# A nanobody interface with a DUF1653 domain-containing protein

## The starting interface

The starting design was a 118-residue nanobody that lay side-on against a DUF1653 domain-containing protein, making much of its contact through framework residues. All structures and binding outcomes described here were computed by a predictive model, not measured.

Target sequence: MNVLQEDRSMQLQPGLYRHYKGPQYRVFSVARHSETEEEVVFYQALYGDFGMWVRPLSMFLESVEVDGEHVPRFALVEAEPSLFSRT

Starting nanobody: QVQLQESGGGLVQPGGSLRLSCIASGRTSSISTMGWFRQVPGKERTFVSGIKLKDGSTYYVNSVKGRFTISRDRAKNTVYLQMNSLKPEDTAVYYCAAGIPGSPNQYWGQGTQVTVSS

Predicted structure:
Amino acid sequence: MNVLQEDRSMQLQPGLYRHYKGPQYRVFSVARHSETEEEVVFYQALYGDFGMWVRPLSMFLESVEVDGEHVPRFALVEAEPSLFSRT
Amino acid sequence: QVQLQESGGGLVQPGGSLRLSCIASGRTSSISTMGWFRQVPGKERTFVSGIKLKDGSTYYVNSVKGRFTISRDRAKNTVYLQMNSLKPEDTAVYYCAAGIPGSPNQYWGQGTQVTVSS
């Protein structure tokens, strides 16, 4: 029985990410929805309107199939420290 | 079709300044954003700064805030990146990029080398 084990790898490194189709995004943090407790990623498009978005953490971390190869939907390009969550 | 041409790169000592320019030509009326990315050999291009052409809003990666300033000259279809207090870690090829509304950056320049070294 695998109870009480939490995977700290579900914490998402803040920083710049590349979507597998090419565009870049800036991930700020992961937050938890107060009613459903689902973890969501707070991030910003680095193009267009520079819009602010949220997405379920599990969907952010998923892989996609491109030409028969599994690649991450979002890949880390440059890590940024989280100034407010580490002090 | 939009063509982007960067200029203004070069060799500079730490603490120095450079001003990059990017001139857009061709069918420029459709582009909504312009910006700068940089690339170090062996790594992917990374966002540096962007500007929305309609309202002038500016955006920066944290590592350059307070040191770099993006601006535009609408009459000349030109975007500038003023780079002050340069550090060795700013050494890269700098690429101009442009995009249309609601889409990723679709146009890229050829790149201009910036080298920060004593």

Numbering is sequential along each chain and follows no antibody scheme. In the framework, E44 formed a salt bridge with target R18, T46 hydrogen-bonded to target E78, and F47 rested against target L46 and F50. The CDRs approached the target loop spanning L46 to F50: binder T33 met G48, K52 lay against D49 and F50, and Y59 also touched F50. In CDR3, P104 contacted target P23.

## CDR1 and CDR2 at the target loop

Round 1 introduced T33G/K52R, which was predicted to boost binding. Where T33 had leaned on target G48, G33 formed a hydrogen bond between the two backbones, plausibly because glycine allowed a closer approach. R52 kept the lysine's contact with the acidic target D49 but not with F50. Binder S32 gained a hydrogen bond to the G48 backbone, Y59 reached target Q44, and Q106 reached target Y47. Both mutations were carried forward in the incumbent, the best design so far.

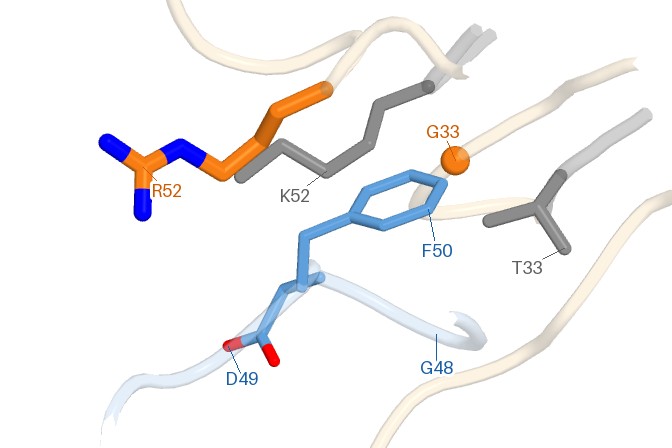
K52R and T33G beside target G48, D49 and F50, with old side chains gray, new ones orange and target residues blue. Each close-up shows one of several predicted models, with close polar atoms joined by dashes; the description keeps to bonds found in a majority of the models.

In round 2, S32D/G50A/I51V came out far behind in the prediction. Binder S32 had bonded to the target G48 backbone, while G50 and I51 had only grazed target F50. The variant could not be placed reliably, so repulsion between the new aspartate and target D49 was only a possibility.

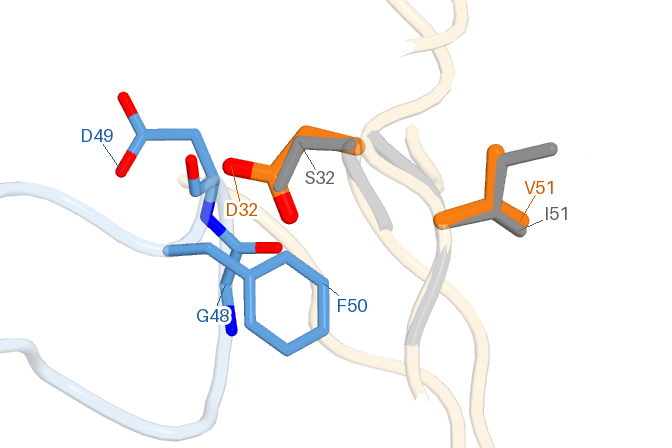
S32D and I51V overlaid on the incumbent's pose near target G48, D49 and F50.

R52H/Y59N/I100P, in round 3, greatly underperformed in silico and gave no dependable pose. It shortened the side chains that had met target D49, Q44 and F50, probably losing a positive charge too. Proline may also have constrained CDR3 near target G48.

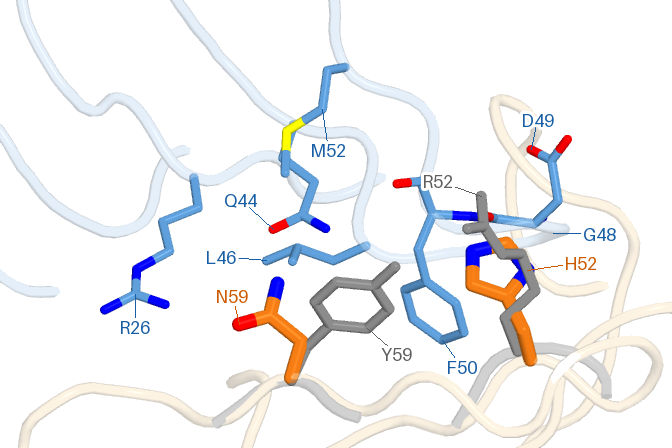
Y59N and R52H overlaid near target Q44, D49 and F50.

Round 4 tested G33A/R52K/Y59F, which was far inferior by the score. These conservative mutations added a methyl beside target G48, restored lysine beside D49 and removed the hydroxyl from the ring contacting Q44 and F50. Together they left the binding mode uncertain, with no single cause evident.

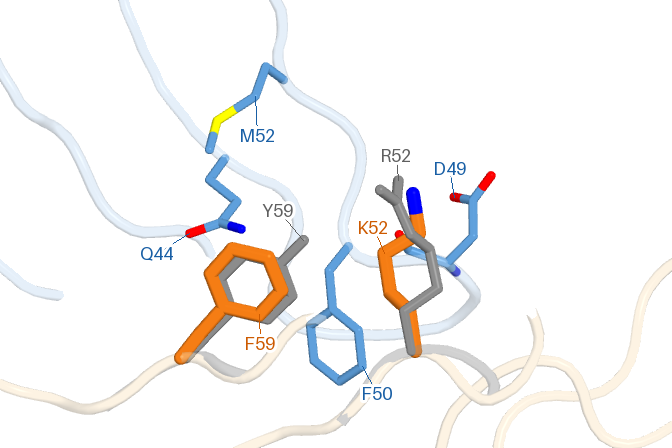
Y59F and R52K overlaid near target Q44, D49 and F50.

## CDR3 and the margins of the loop site

With G33A/P104M/Q106L, round 5 was predicted to bind much more weakly. The nanobody shifted to another pose, and position 33 lost its bond to target G48. P104 and Q106 had both touched target Y47; M104 instead met target F50 and made backbone hydrogen bonds with R26 and Q44, while L106 lay on target F28 and M52. These contacts apparently did not compensate for those lost.

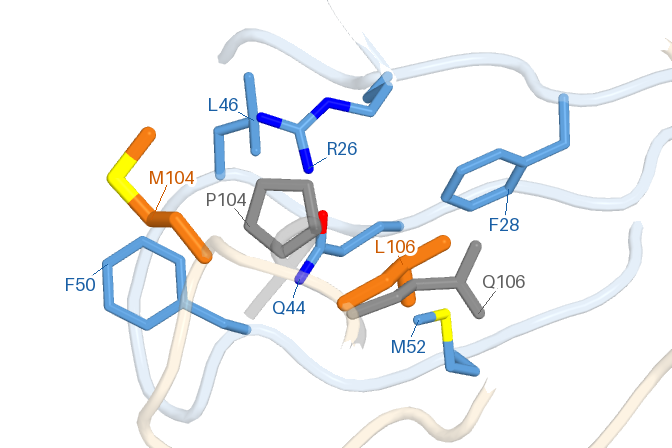
P104M and Q106L near target R26, F28, Q44, F50 and M52, with the old binder laid onto the new pose.

Round 6, G50E/R52L, was predicted to diminish binding sharply, and no credible complex emerged. Replacing the arginine at target D49 while adding a glutamate near target F50 may have made the binder too negative for this loop.

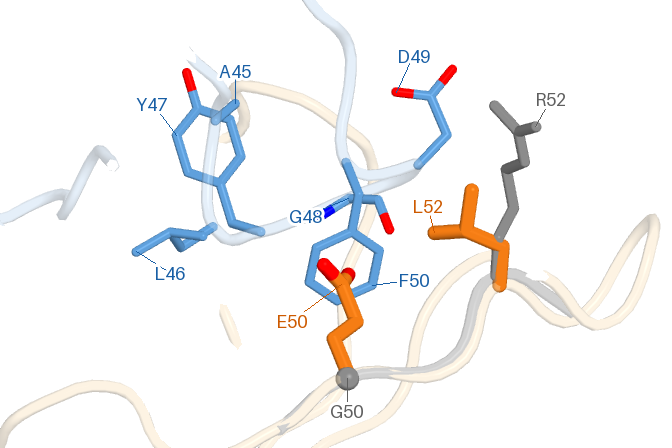
G50E and R52L overlaid near target Y47, D49 and F50.

G50D/G99F fell far behind in the prediction for round 7. The two binder glycines had brushed target F50 and G48, respectively. There may have been little room for side chains there, although the variant's placement was too uncertain to show a clash.

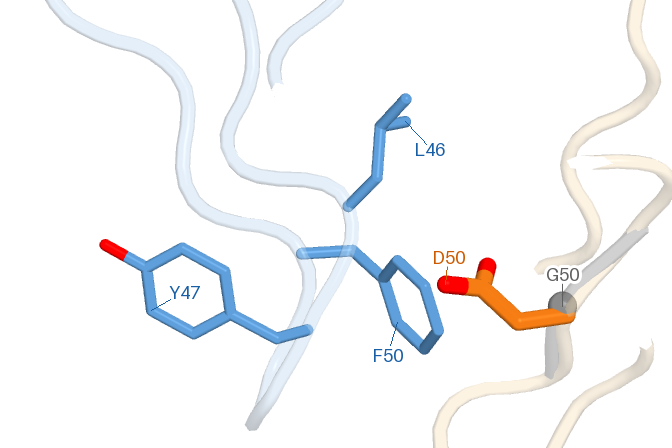
G50D overlaid near target L46, Y47 and F50.

In round 8, S32Y/G50F/Y59V underperformed heavily in silico, without a reliable pose. It replaced the serine bonded to target G48, added bulk near target F50 and removed the ring spanning target Q44 and F50. Any of these could have contributed.

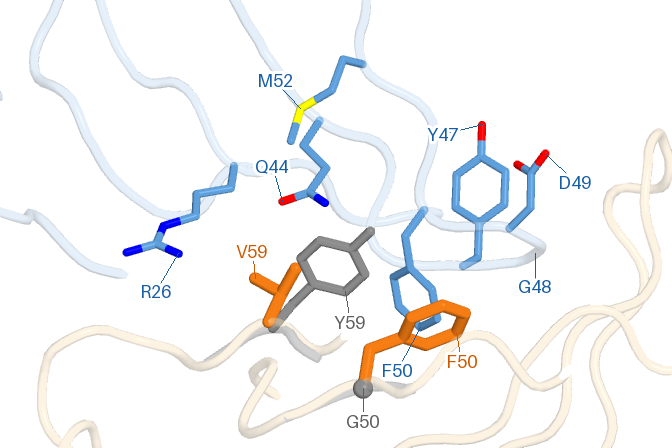
Binder Y59V and G50F overlaid near target Q44, Y47 and F50.

Round 9 brought G33L/I51Y/G99N, which was much inferior by the score. All three residues grew, two beside target G48 and one beside target F50. Crowding was a plausible cause, but no trustworthy structure was available to confirm it.

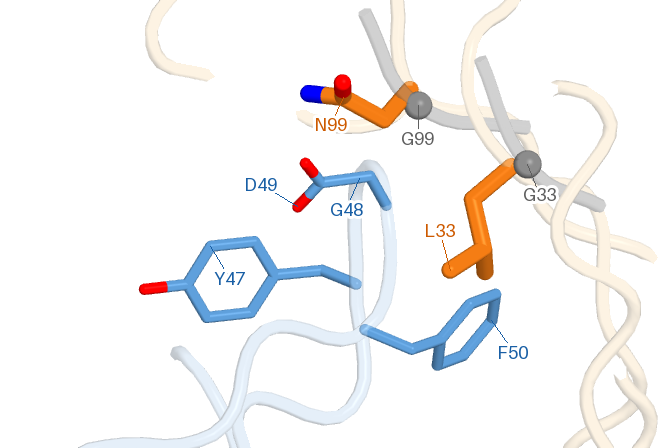
G99N and G33L overlaid near target Y47, G48 and D49.

For S32D/G50S/S103F in round 10, much weaker binding was predicted. In an altered pose, D32 lay against target D49 in place of the serine's bond to G48. S50 bonded to the target L46 backbone and touched Y47, while position 103 traded a marginal contact with target Y47 for one with D49. The neighboring carboxylates may have been unfavorable.

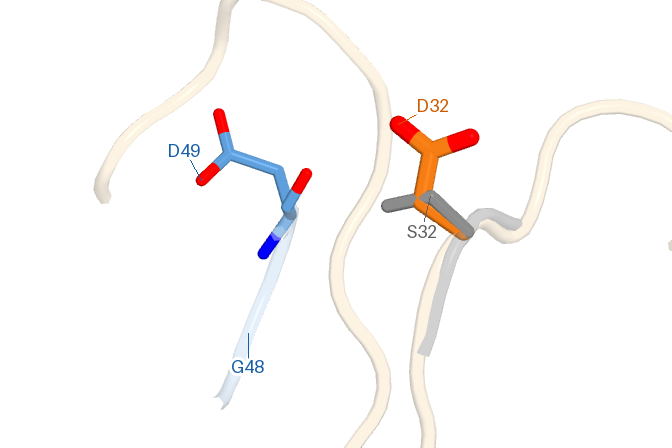
S32D near target G48 and D49, with the old binder laid onto the new pose.

## Around target D49 and Y47

Round 11 tested S32A/P101K/T104's parent position together, as S32A/P101K/P104T, and the variant outperformed the incumbent in silico. P101 had made no consistent contact, whereas K101 reached target D49, a reasonable match of charges. A32 also met D49, giving up the serine's bond to G48, and T104 preserved the contacts with target P23 and Y47. Framework F37 and F47 lost their contacts with target Q24. The gain could not be assigned to one mutation, and all three joined T33G/K52R in the new incumbent.

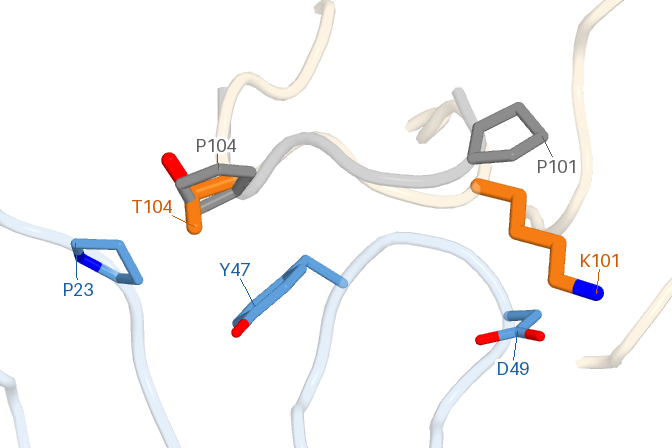
P104T and P101K beside target P23, Y47 and D49.

Y59H/S103W, in round 12, was predicted to diminish binding greatly. H59 still touched target F50 and now hydrogen-bonded to Q44, while W103, like the serine before it, only skimmed target Y47. The contacts did not explain the loss.

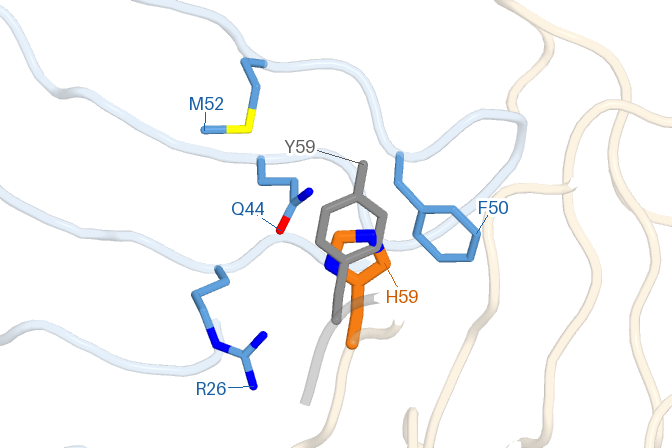
Y59H beside target R26, Q44, F50 and M52.

In round 13, G33N/Q106E proved far inferior by the score and could not be docked with confidence. It added a side chain at the backbone bond to target G48 and a charge at the contact with Y47, on a target loop that was already acidic.

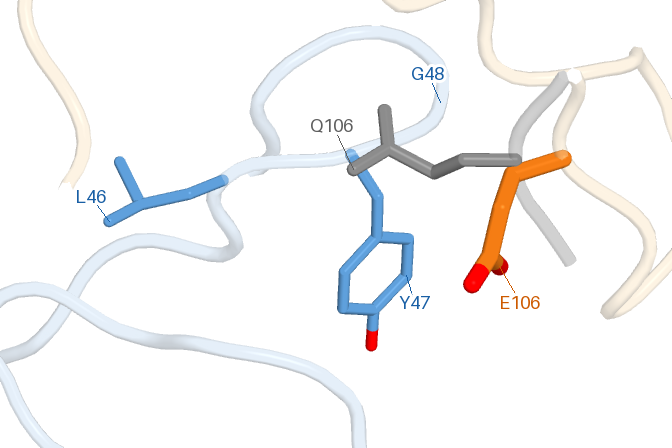
Q106E overlaid near target L46, Y47 and G48.

## Target G48 and its neighbors

Round 14 paired G33Y/S103T and came out far behind in the prediction, with no clear pose. An aromatic ring at the close contact with target G48 seemed a likelier cause than a small change at the edge of Y47, but neither was tested alone.

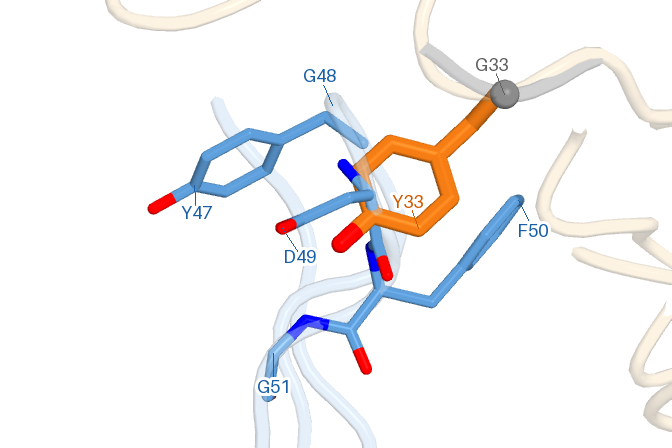
G33Y overlaid near target Y47, G48 and D49.

A32H/G33M/Y59Q was predicted to bind far more weakly in round 15. It enlarged the CDR1 residues facing target D49 and G48 and removed the ring against Q44 and F50. The replacements' contacts could not be established.

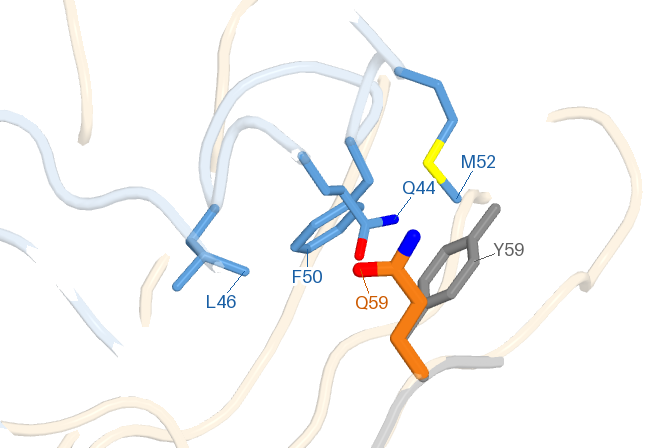
Y59Q overlaid near target Q44, F50 and M52.

In round 16, G33P/G50L/R52I underperformed by a wide margin in silico, and its orientation was unresolved. Proline lacks an amide hydrogen and restricts the backbone, which may have disrupted pairing with target G48. Leucine added bulk near target F50, and the isoleucine side chain could not reproduce the hydrogen bond that R52 now made to the target D49 backbone.

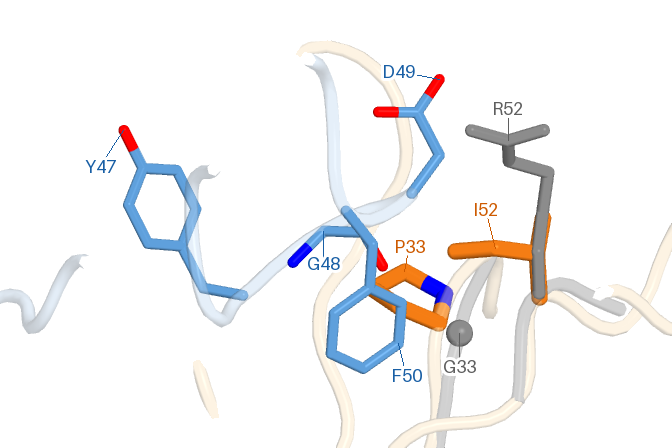
G33P and R52I overlaid near target G48, D49 and F50.

Round 17, G33E/I51L/K101S, was predicted to diminish binding severely. Besides a modest change near target F50, it put an acid beside G48 and removed the lysine at D49. Poorer charge matching was plausible, though no firm pose supported it.

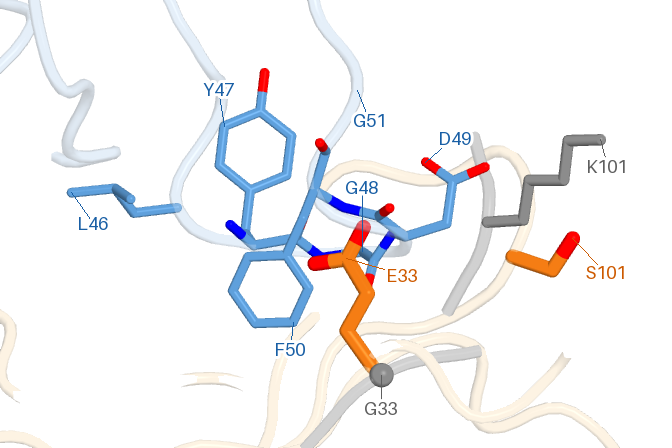
G33E and K101S overlaid near target G48, D49 and F50.

G33S/R52N/S103E, in round 18, was greatly inferior by the score and yielded no convincing complex. It replaced the glycine at target G48, removed the arginine at D49 and added an acid near Y47, possibly harming both fit and charge balance.

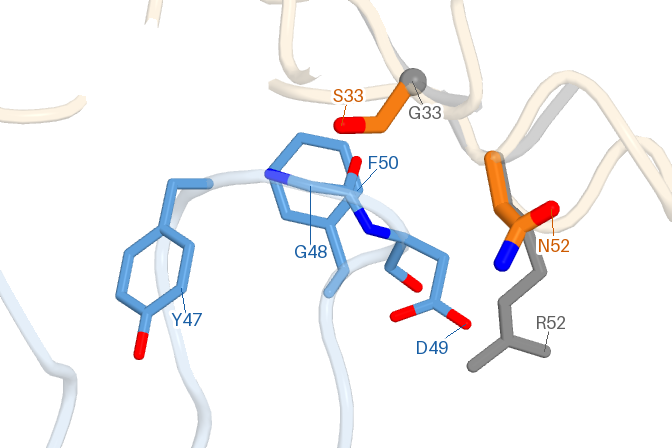
G33S and R52N overlaid near target G48, D49 and F50.

## The whole interface

The best design was that of round 11, carrying S32A/T33G/K52R/P101K/P104T. It came out far ahead of the start in the prediction, and its interface was modelled with moderate confidence.

Final nanobody: QVQLQESGGGLVQPGGSLRLSCIASGRTSSIAGMGWFRQVPGKERTFVSGIRLKDGSTYYVNSVKGRFTISRDRAKNTVYLQMNSLKPEDTAVYYCAAGIKGSTNQYWGQGTQVTVSS

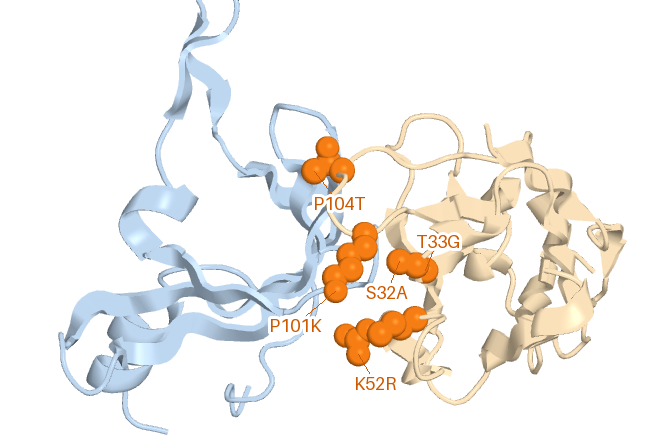
The final complex, with the target pale blue, the binder pale orange and side chains that differ from the start as orange spheres.

The predictions favored a close fit around the target's L46 to F50 loop. On the binder, this meant a small residue at 32, glycine at 33 for backbone pairing with target G48, and the long, basic R52 and K101 at target D49. Aromatic F47 and Y59 covered target F50, while neutral, polar T104 and Q106 met target Y47. The unmutated framework supplied the E44 salt bridge to target R18 and hydrogen bonds to target Q24, R26, E78 and E80.

The predictions disfavored variants that replaced binder G33, G50, R52 or Y59, or added acidic residues near the loop. Because mutations always came in combination, these were patterns and not isolated effects. They pointed to a binder that stays small where the backbones meet, aromatic over target F50 and positive beside target D49.